Nanobody design against an archaeal HEPN domain-containing protein

The target, a HEPN domain-containing protein from Archaea: MDTSDIKLREVYILRDLSEYFRLREMLNEILSSYNVKSSLEILKKIERGELPEHPTYEDYLEAKSLEEDLKLLRESLKKQFEELI

The starting nanobody: QVQLQESGGGLVQAGGSLTLSCAVSGLTYGSYVIGWFRQAPGKEREFVAAITWLNGTTYYTDSVKGRFTISRDNAKNTVFLQMNSLKPEDTAVYYCAAGLRLGGRGVGIPEKYEYWGQGTQVTVSS

Structure prediction before any mutation:
């Protein structure tokens, strides 16, 4: 693996890490608006009748989707970093 | 870098079906959203459907829910829009677009998508 290949891979890692933090901030904005730490806690508040299903369920689905993306990005970044070193 | 190419448009009678394809090239690892927009003559470009590249979360405008299905084949770098129960008001040029992952409130805003295809005409006759 030559020096130019290493530098290109480093650029991709830095970009993906930046995206990870951006998505994490998007997730935190939703979670903090409901004073919870996970999407599942939003769903439980709906089930307990503490929040109306609409529009809260849409926010639950979005938070869940962001959690899934963040998990996939963490796994991808881990693999990219291991392949670089 | 990222390039998008739509295909599958054409003339179809009301009640019929059509599948649009969007071939995506130049994507690297990362969080992208791929969206379909449409523009009828004299109207602004409007959101139809979108899918997140990594986890496959889908979004639809209300007027197409239950009739249209967006899907992806990441091995072929292609996004599909299956359009069923077509109506004359679905007539438009359909555009494929790509941008960084957006939340549901931003996914319908064309200005947040960085890359756009050339468009494919869909005409639904009565």
């Amino acid at each position: 693996m030559d020096t130019s290949d290493i530098k290109l891979r480093e650029v991709y890692i830095l970009r993906d890490l930046s995206e990870y933090f951006r998505l994490r901030e998007m997730l935190n904005e939703i979670l903090s608006s409901y004073n919870v730490k996970s999407s599942l806690e939003i769903l439980k508040k709906i089930e307990r009748g503490e929040l109306p299903e609409h529009p809260t369920y849409e926010d639950y689905l979005e938070a869940k989707s962001l959690e899934e993306d963040l998990k996939l990005l963490r796994e991808s970044l881990k693999k990219q970093f291991e392949e670089l070193i | 870098q990222v390039q998008l190419q739509e295909s599958g448009g054409g003339l179809v009678q009301a009640g019929g079906s059509l599948t649009l394809s969007c071939a995506v090239s130049g994507l690297t690892y990362g969080s992208y959203v791929i969206g379909w927009f449409r523009q009828a003559p004299g109207k602004e470009r409007e959101f139809v459907a979108a899918i997140t590249w990594l986890n496959g979360t889908t979004y639809y405008t209300d007027s197409v829910k239950g009739r249209f299905t967006i899907s992806r084949d990441n091995a072929k770098n292609t996004v599909f829009l299956q359009m069923n129960s077509l109506k004359p008001e679905d007539t438009a040029v359909y555009y494929c677009a790509a941008g960084l992952r957006l939340g549901g409130r931003g996914v319908g805003i064309p200005e947040k998508y960085e890359y756009w295809g050339q468009g494919t005409q869909v005409t639904v006759s009565s």

The site is helical and rich in acidic residues. One stretch of the target contributes Y12, R15, D16, E19, R22, L23 and M26, and another contributes D59, E62, S65, L66, E68, D69, L72 and L73. The starting binder places CDR1 near target Y12 and R15, CDR2 along target S65 to L73, and CDR3 across both stretches. Numbering is sequential along each chain rather than by an antibody scheme, and every edit is to the binder. All structures and binding effects here are computed predictions, with nothing measured.

1. Binding under Y59G and R105Y is predicted to be severely impaired. In the starting design, Y59 of CDR2 hydrogen-bonds to target E62, and R105 of CDR3 forms a salt bridge with target D59. Glycine has no side chain to offer and tyrosine no positive charge, so either loss could explain why the mutant finds no reliable pose. The starting sequence remains the working design.

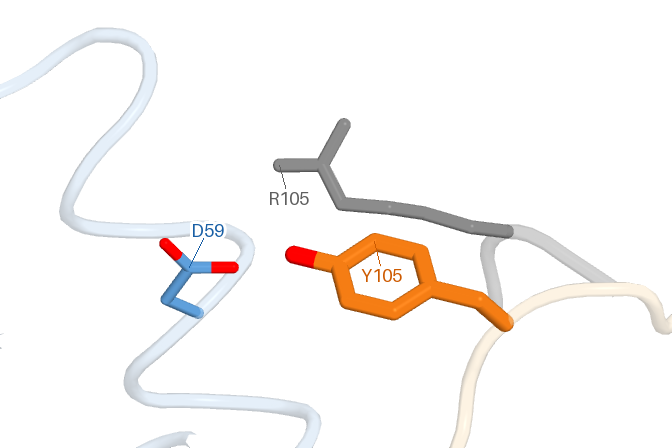
R105Y laid onto the earlier design's pose near target D59, with the old side chain gray, the new one orange and the target's residues blue. These views use one predicted model apiece and draw its polar contacts as dashes; the description keeps to bonds found in a majority of the models.

2. The G30S and L54F change badly hurts predicted binding. G30 in CDR1 only grazes target R15 and D16, while L54 in CDR2 packs against target L73. The mutant cannot be placed with confidence. Serine may restrict a backbone that needs glycine's freedom, or phenylalanine may be too bulky for the leucine contact, but this mutant cannot separate the two.

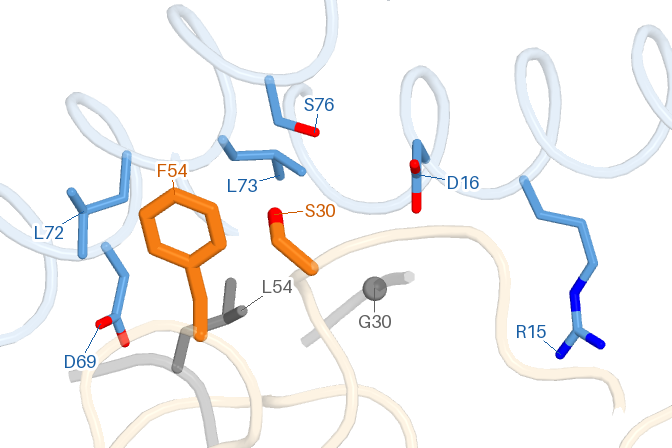
L54F and G30S, with target R15, D16, D69, L72 and L73.

3. The L100I mutation sharply compromises modelled affinity. L100 in CDR3 only brushes target E19 and R22, so its contacts do not explain why isoleucine leaves no dependable pose. Possibly the branch at isoleucine's beta carbon disturbs the backbone beside binder R101, which makes salt bridges to target E62 and D69.

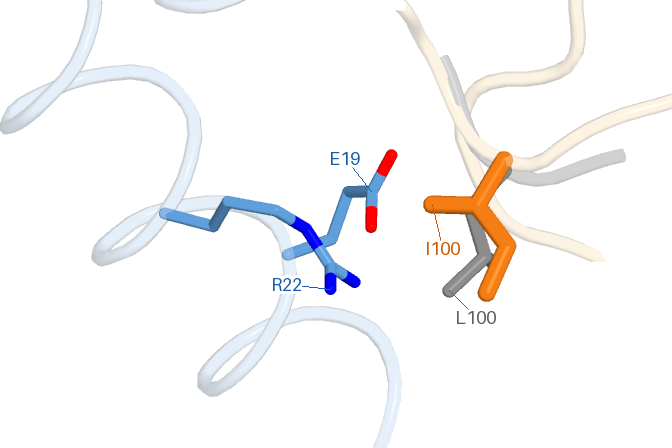
L100I, with target E19 and R22.

4. Predicted binding under N55Y, L102I and G103S is greatly impaired, and no clear pose emerges. N55 in CDR2 hydrogen-bonds to target S65 and D69 and packs against E68 and D69, whereas L102 and G103 in CDR3 lie lightly against target M26 and E62. Replacing a compact, well-connected amide with an aromatic ring is the likeliest cause, though the CDR3 edits may contribute.

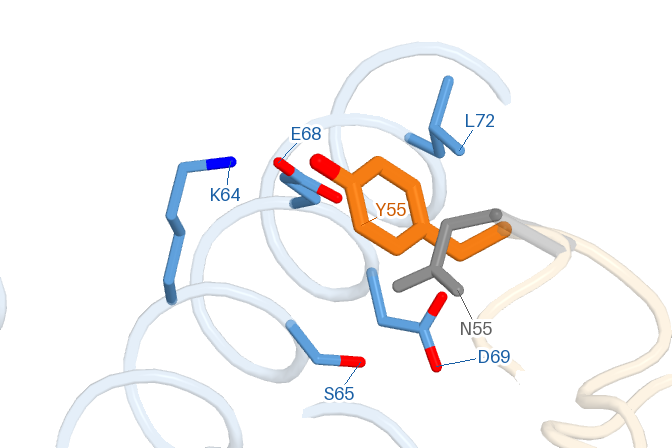
N55Y laid onto the earlier design's pose, with target S65, E68, D69 and L72.

5. The V33I change helps predicted binding. Neither valine nor isoleucine at this CDR1 position makes a steady contact with the target, and binder T28 even loses its hydrogen bond to target R15. The contacts do not account for the gain, although the extra carbon may improve packing within the nanobody. V33I enters the working design.

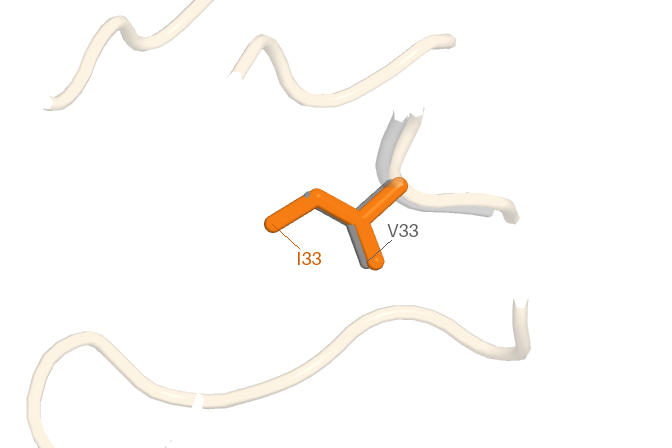
V33I, with no target residue close enough to be drawn.

6. The L100V and R101Q mutations heavily compromise computed affinity, leaving the pose uncertain. In the working design, L100 packs on target E19. Its neighbor R101 packs against target L23 and L66, hydrogen-bonds to S65 and, through its backbone, to R22, and pairs with both E62 and D69. Glutamine is shorter and neutral, so it cannot keep those salt bridges. Valine is also suspect, since it shares the branching of the isoleucine in mutant 3.

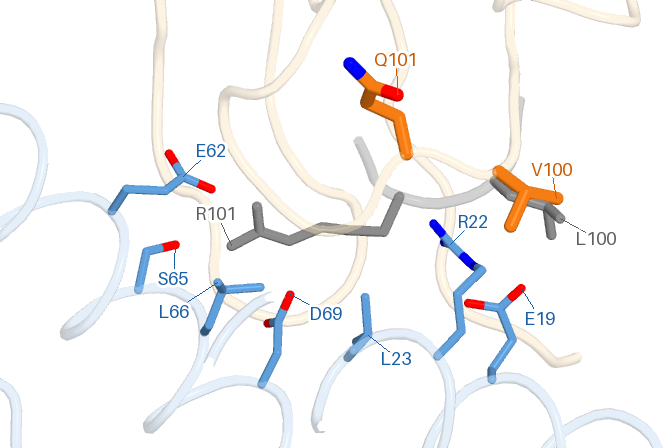
R101Q and L100V laid onto the earlier design's pose, with target E19, R22, L23, E62, S65, L66 and D69.

7. Binding under G103S is predicted to be preserved. Serine skims target M26 and E62 just as glycine does, while binder T28 stops packing on target Y12. The loop apparently has room for a small side chain here, which shifts suspicion in mutant 4 toward N55Y and L102I. The working design stays as it is.

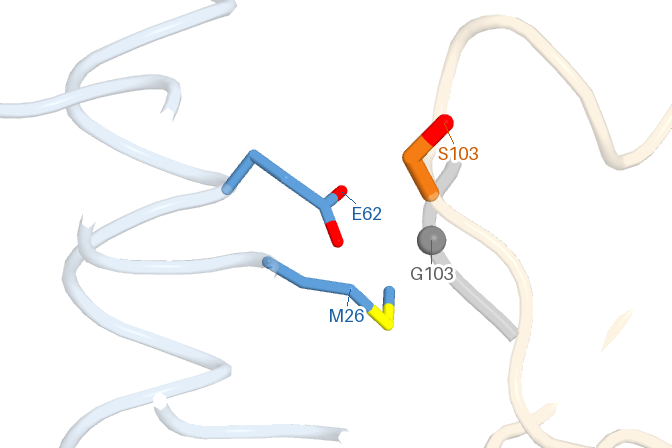
G103S, with target M26 and E62.

8. The L54F change is expected to hurt binding severely. In the working design, L54 rests on target L72 and L73, a nonpolar patch on an otherwise charged surface. Phenylalanine is also hydrophobic, yet the mutant has no well-defined pose, so shape seems to matter as much as greasiness. This edit could by itself account for mutant 2.

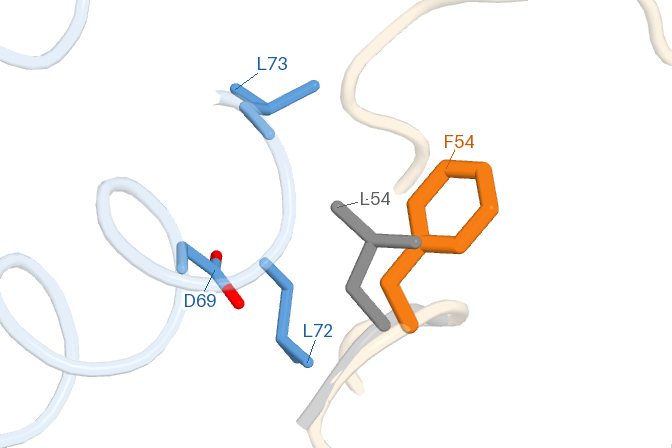
L54F laid onto the earlier design's pose, with target D69, L72 and L73.

9. The Y32I, T52N and L100R mutations strongly compromise predicted affinity. Beforehand, Y32 in CDR1 just reaches target R15, T52 in CDR2 has no steady partner, and L100 packs on target E19. Afterward, the binder has no trustworthy placement. An arginine at 100 might pair with target E19, but it would also bring a bulky positive group near target R22. No one edit can be blamed.

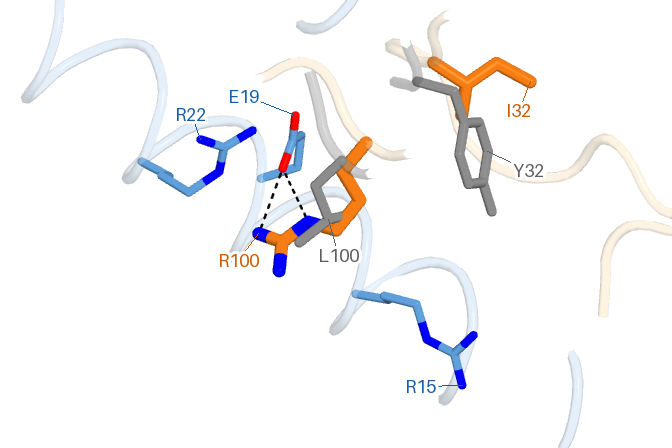
L100R and Y32I, with target R15, E19 and R22.

10. Modelled binding under S31A, G103S and G106S is improved. In CDR1, position 31 trades a hydrogen bond to target E19 for packing against the same residue. In CDR3, S103 still only skims target M26 and E62, position 106 has no steady contact before or after, and R101 gains packing on target S65. Since G103S alone is neutral, the gain probably involves S31A, G106S or the combination, perhaps through better-settled loops. All three are carried forward.

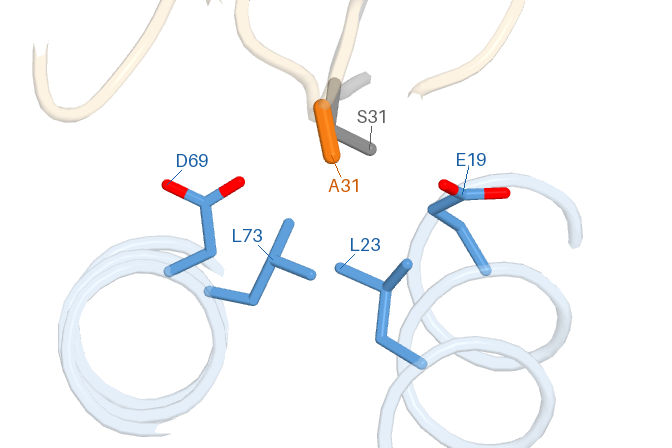
S31A, with target E19, L23, D69 and L73.

11. The N55R, R101H and S103T change does great harm to predicted binding, and the pose becomes unreliable. Arginine might seem suited to target E68 and D69, but it is much longer than N55 and unlikely to reproduce its close hydrogen bonds. Histidine lacks the reach and dependable charge with which R101 engages target E62 and D69. S103T adds a methyl at a marginal contact with target M26 and E62. The first two are the stronger suspects.

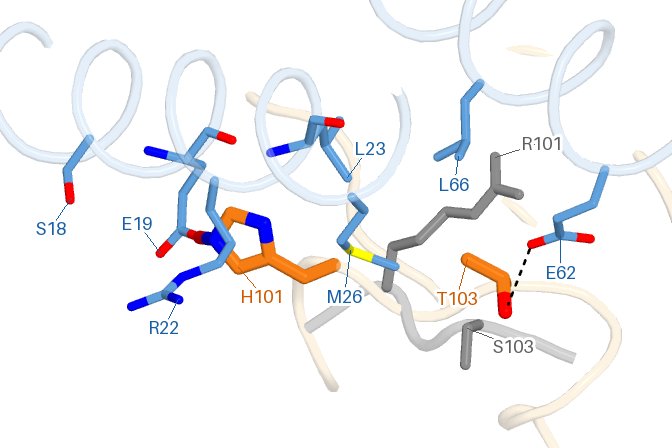
R101H and S103T, with target E19, R22, L23, M26, E62 and L66.

12. The T52L and I109D mutations spare computed affinity. Leucine at 52 now grazes target S65 and D69, where threonine has no steady contact, and position 109 in CDR3 has none with either side chain. Meanwhile binder T57 loses its packing on target S65, and binder Y59 its hydrogen bond to target E62. Small gains and losses may cancel. Neither edit is kept from this mutant.

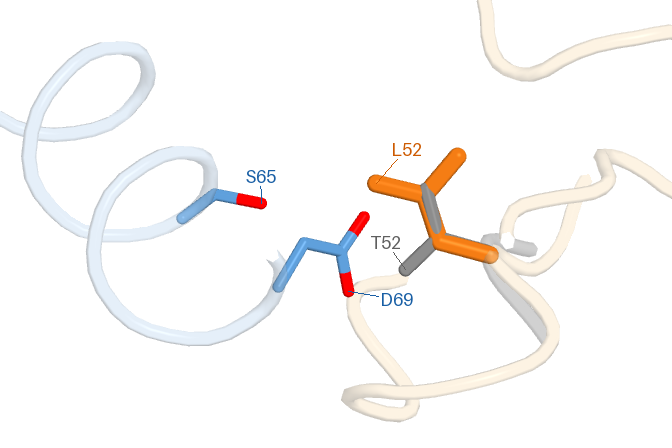
T52L, with target S65 and D69.

13. Binding under R105T is predicted to be drastically impaired. R105 forms the salt bridge to target D59, and threonine is too short and uncharged to replace it. With this edit alone the binder loses its well-defined pose, which suggests that the ion pair is an important anchor. Its loss could also suffice to explain mutant 1.

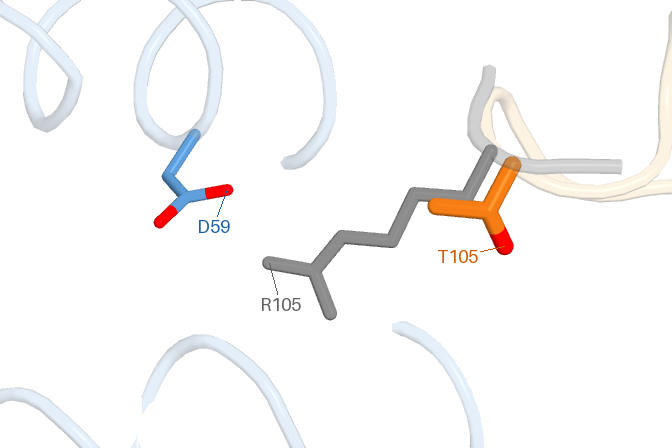
R105T laid onto the earlier design's pose, with target D59.

14. The R101Q and S103Y change hurts modelled binding badly, with no convincing pose. Glutamine again removes the charge that pairs with target E62 and D69, and tyrosine puts a large ring where serine only skims target M26 and E62. Every mutant that replaces R101 fares poorly, consistent with a central role, although each carries other edits too.

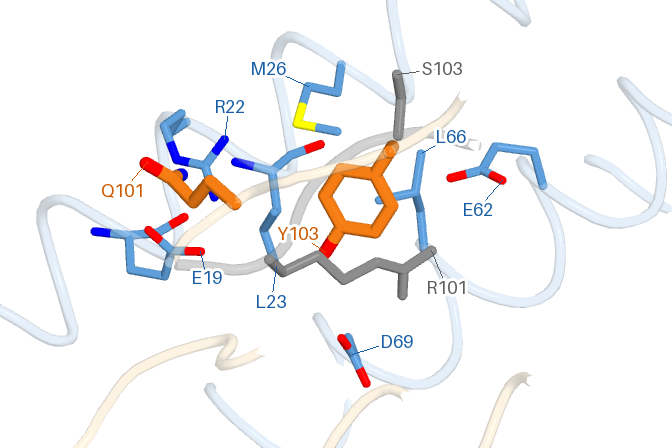
R101Q and S103Y laid onto the earlier design's pose, with target R22, L23, M26, E62, L66 and D69.

15. The T28I, L54I and N55D mutations deeply compromise expected affinity, and the binder's position is left in doubt. In the working design, T28 packs on target Y12 and hydrogen-bonds to R15, a bond isoleucine's side chain cannot make. L54I reshapes the packing against target D69, L72 and L73. N55D keeps asparagine's size but swaps a hydrogen-bond donor for a negative charge beside target E68 and D69. Repulsion is a plausible cause, though it is not isolated.

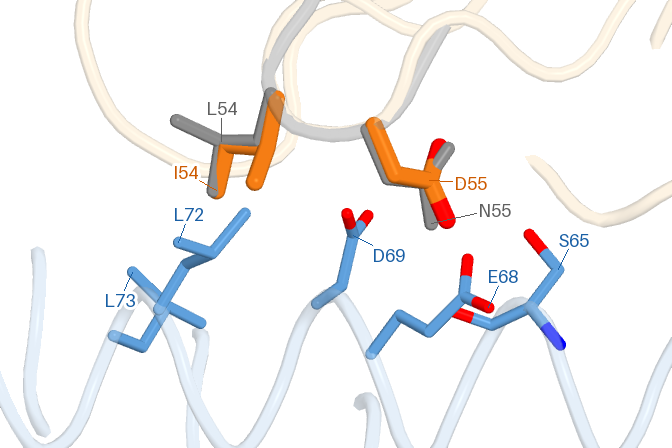
L54I and N55D laid onto the earlier design's pose, with target S65, E68, D69, L72 and L73.

16. Predicted binding under L100G and I109D is improved. Position 100 makes only glancing contact with target E19 and R22 both before and after, position 109 still has no steady partner, and binder S103 now packs on target E62. Glycine may let CDR3 settle in a way that the branched or bulky replacements do not. I109D appears in neutral mutant 12 as well, but neither edit is tested alone, so they share the credit. Both join the working design.

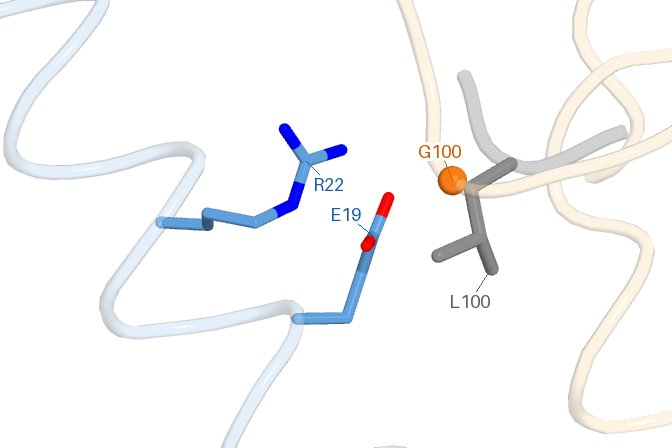
L100G, with target E19 and R22.

17. The Y29V, Y32D and T57Q change seriously hurts computed binding. Here a pose survives. In the working design, Y32 hydrogen-bonds to the backbone of target R15 and D16 and to the D16 side chain, and packs on E19. Aspartate gives this up and sets a like charge close to target E19. In CDR2, Q57 only grazes target S65, where T57 both hydrogen-bonds and packs. Position 29 goes from brushing target R15 and D16 to brushing D16 alone. Y32D looks the most costly, with T57Q probably adding to the loss.

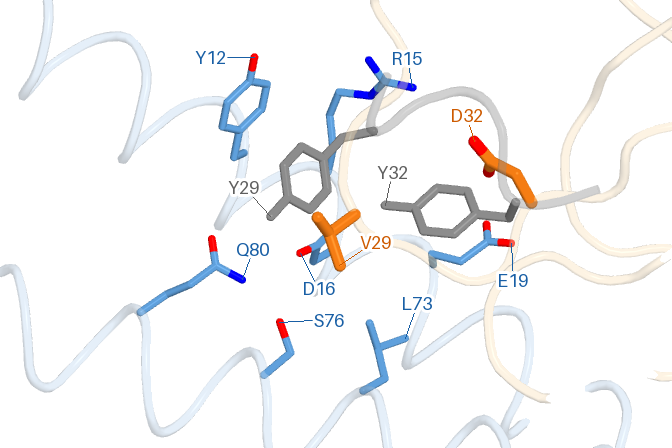
Y32D and Y29V, with target Y12, R15, D16 and E19.

18. The Y29L, L54D and Y115F mutations greatly compromise predicted affinity, and no credible pose remains. Y29 has only slight contact with target R15 and D16, and Y115 in CDR3 has no steady contact. L54, however, packs on target D69 and L73, so aspartate would put a charge against a leucine and next to another carboxylate. That makes L54D the leading suspect.

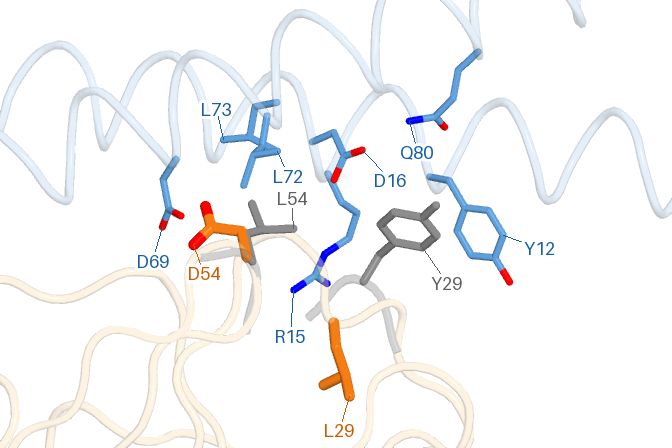
L54D and Y29L laid onto the earlier design's pose, with target R15, D16, D69, L72 and L73.

The best design overall is mutant 16, which carries S31A, V33I, L100G, G103S, G106S and I109D. It is predicted to bind far better than the start, and its interface is modelled with confidence.

Its sequence: QVQLQESGGGLVQAGGSLTLSCAVSGLTYGAYIIGWFRQAPGKEREFVAAITWLNGTTYYTDSVKGRFTISRDNAKNTVFLQMNSLKPEDTAVYYCAAGGRLSGRSVGDPEKYEYWGQGTQVTVSS

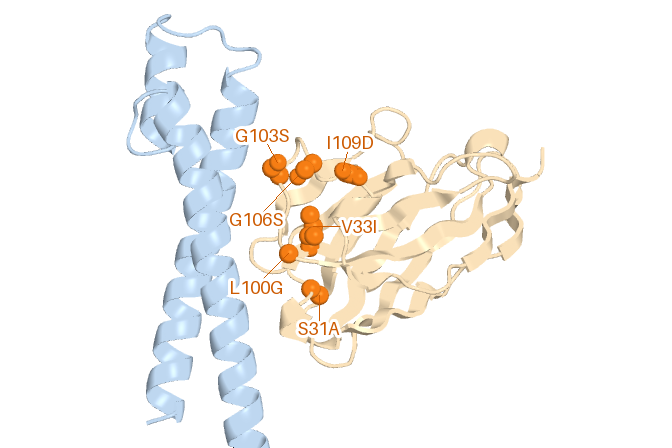
The whole final complex, with the target pale blue, the binder pale orange and the side chains that differ from the start as orange spheres.

Against this target, the predictions favor long, positive side chains in CDR3: R101 to pair with target E62 and D69 while packing on L23 and L66, and R105 to pair with target D59. In CDR2 they favor leucine at 54 against target L73, with compact polar residues, N55 and T57, hydrogen-bonding to target S65 and, for N55, D69. Binder Y32 supplies a ring and hydroxyl for target R15, D16 and E19, while binder Y59 and the G104 backbone hydrogen-bond to target E62. The evidence is firmest for L54 and R105, where single edits isolate the effect.

The predicted gains come from leaving those anchors in place and adjusting positions around them, with isoleucine at 33 and, as parts of combined edits, small residues at 31, 100, 103 and 106. The predictions argue against removing either arginine, putting an aromatic ring at 54 or a beta-branched residue at 100, and, less directly, enlarging 55 or placing an acid at 32, 54 or 55, where it would face the target's own carboxylates.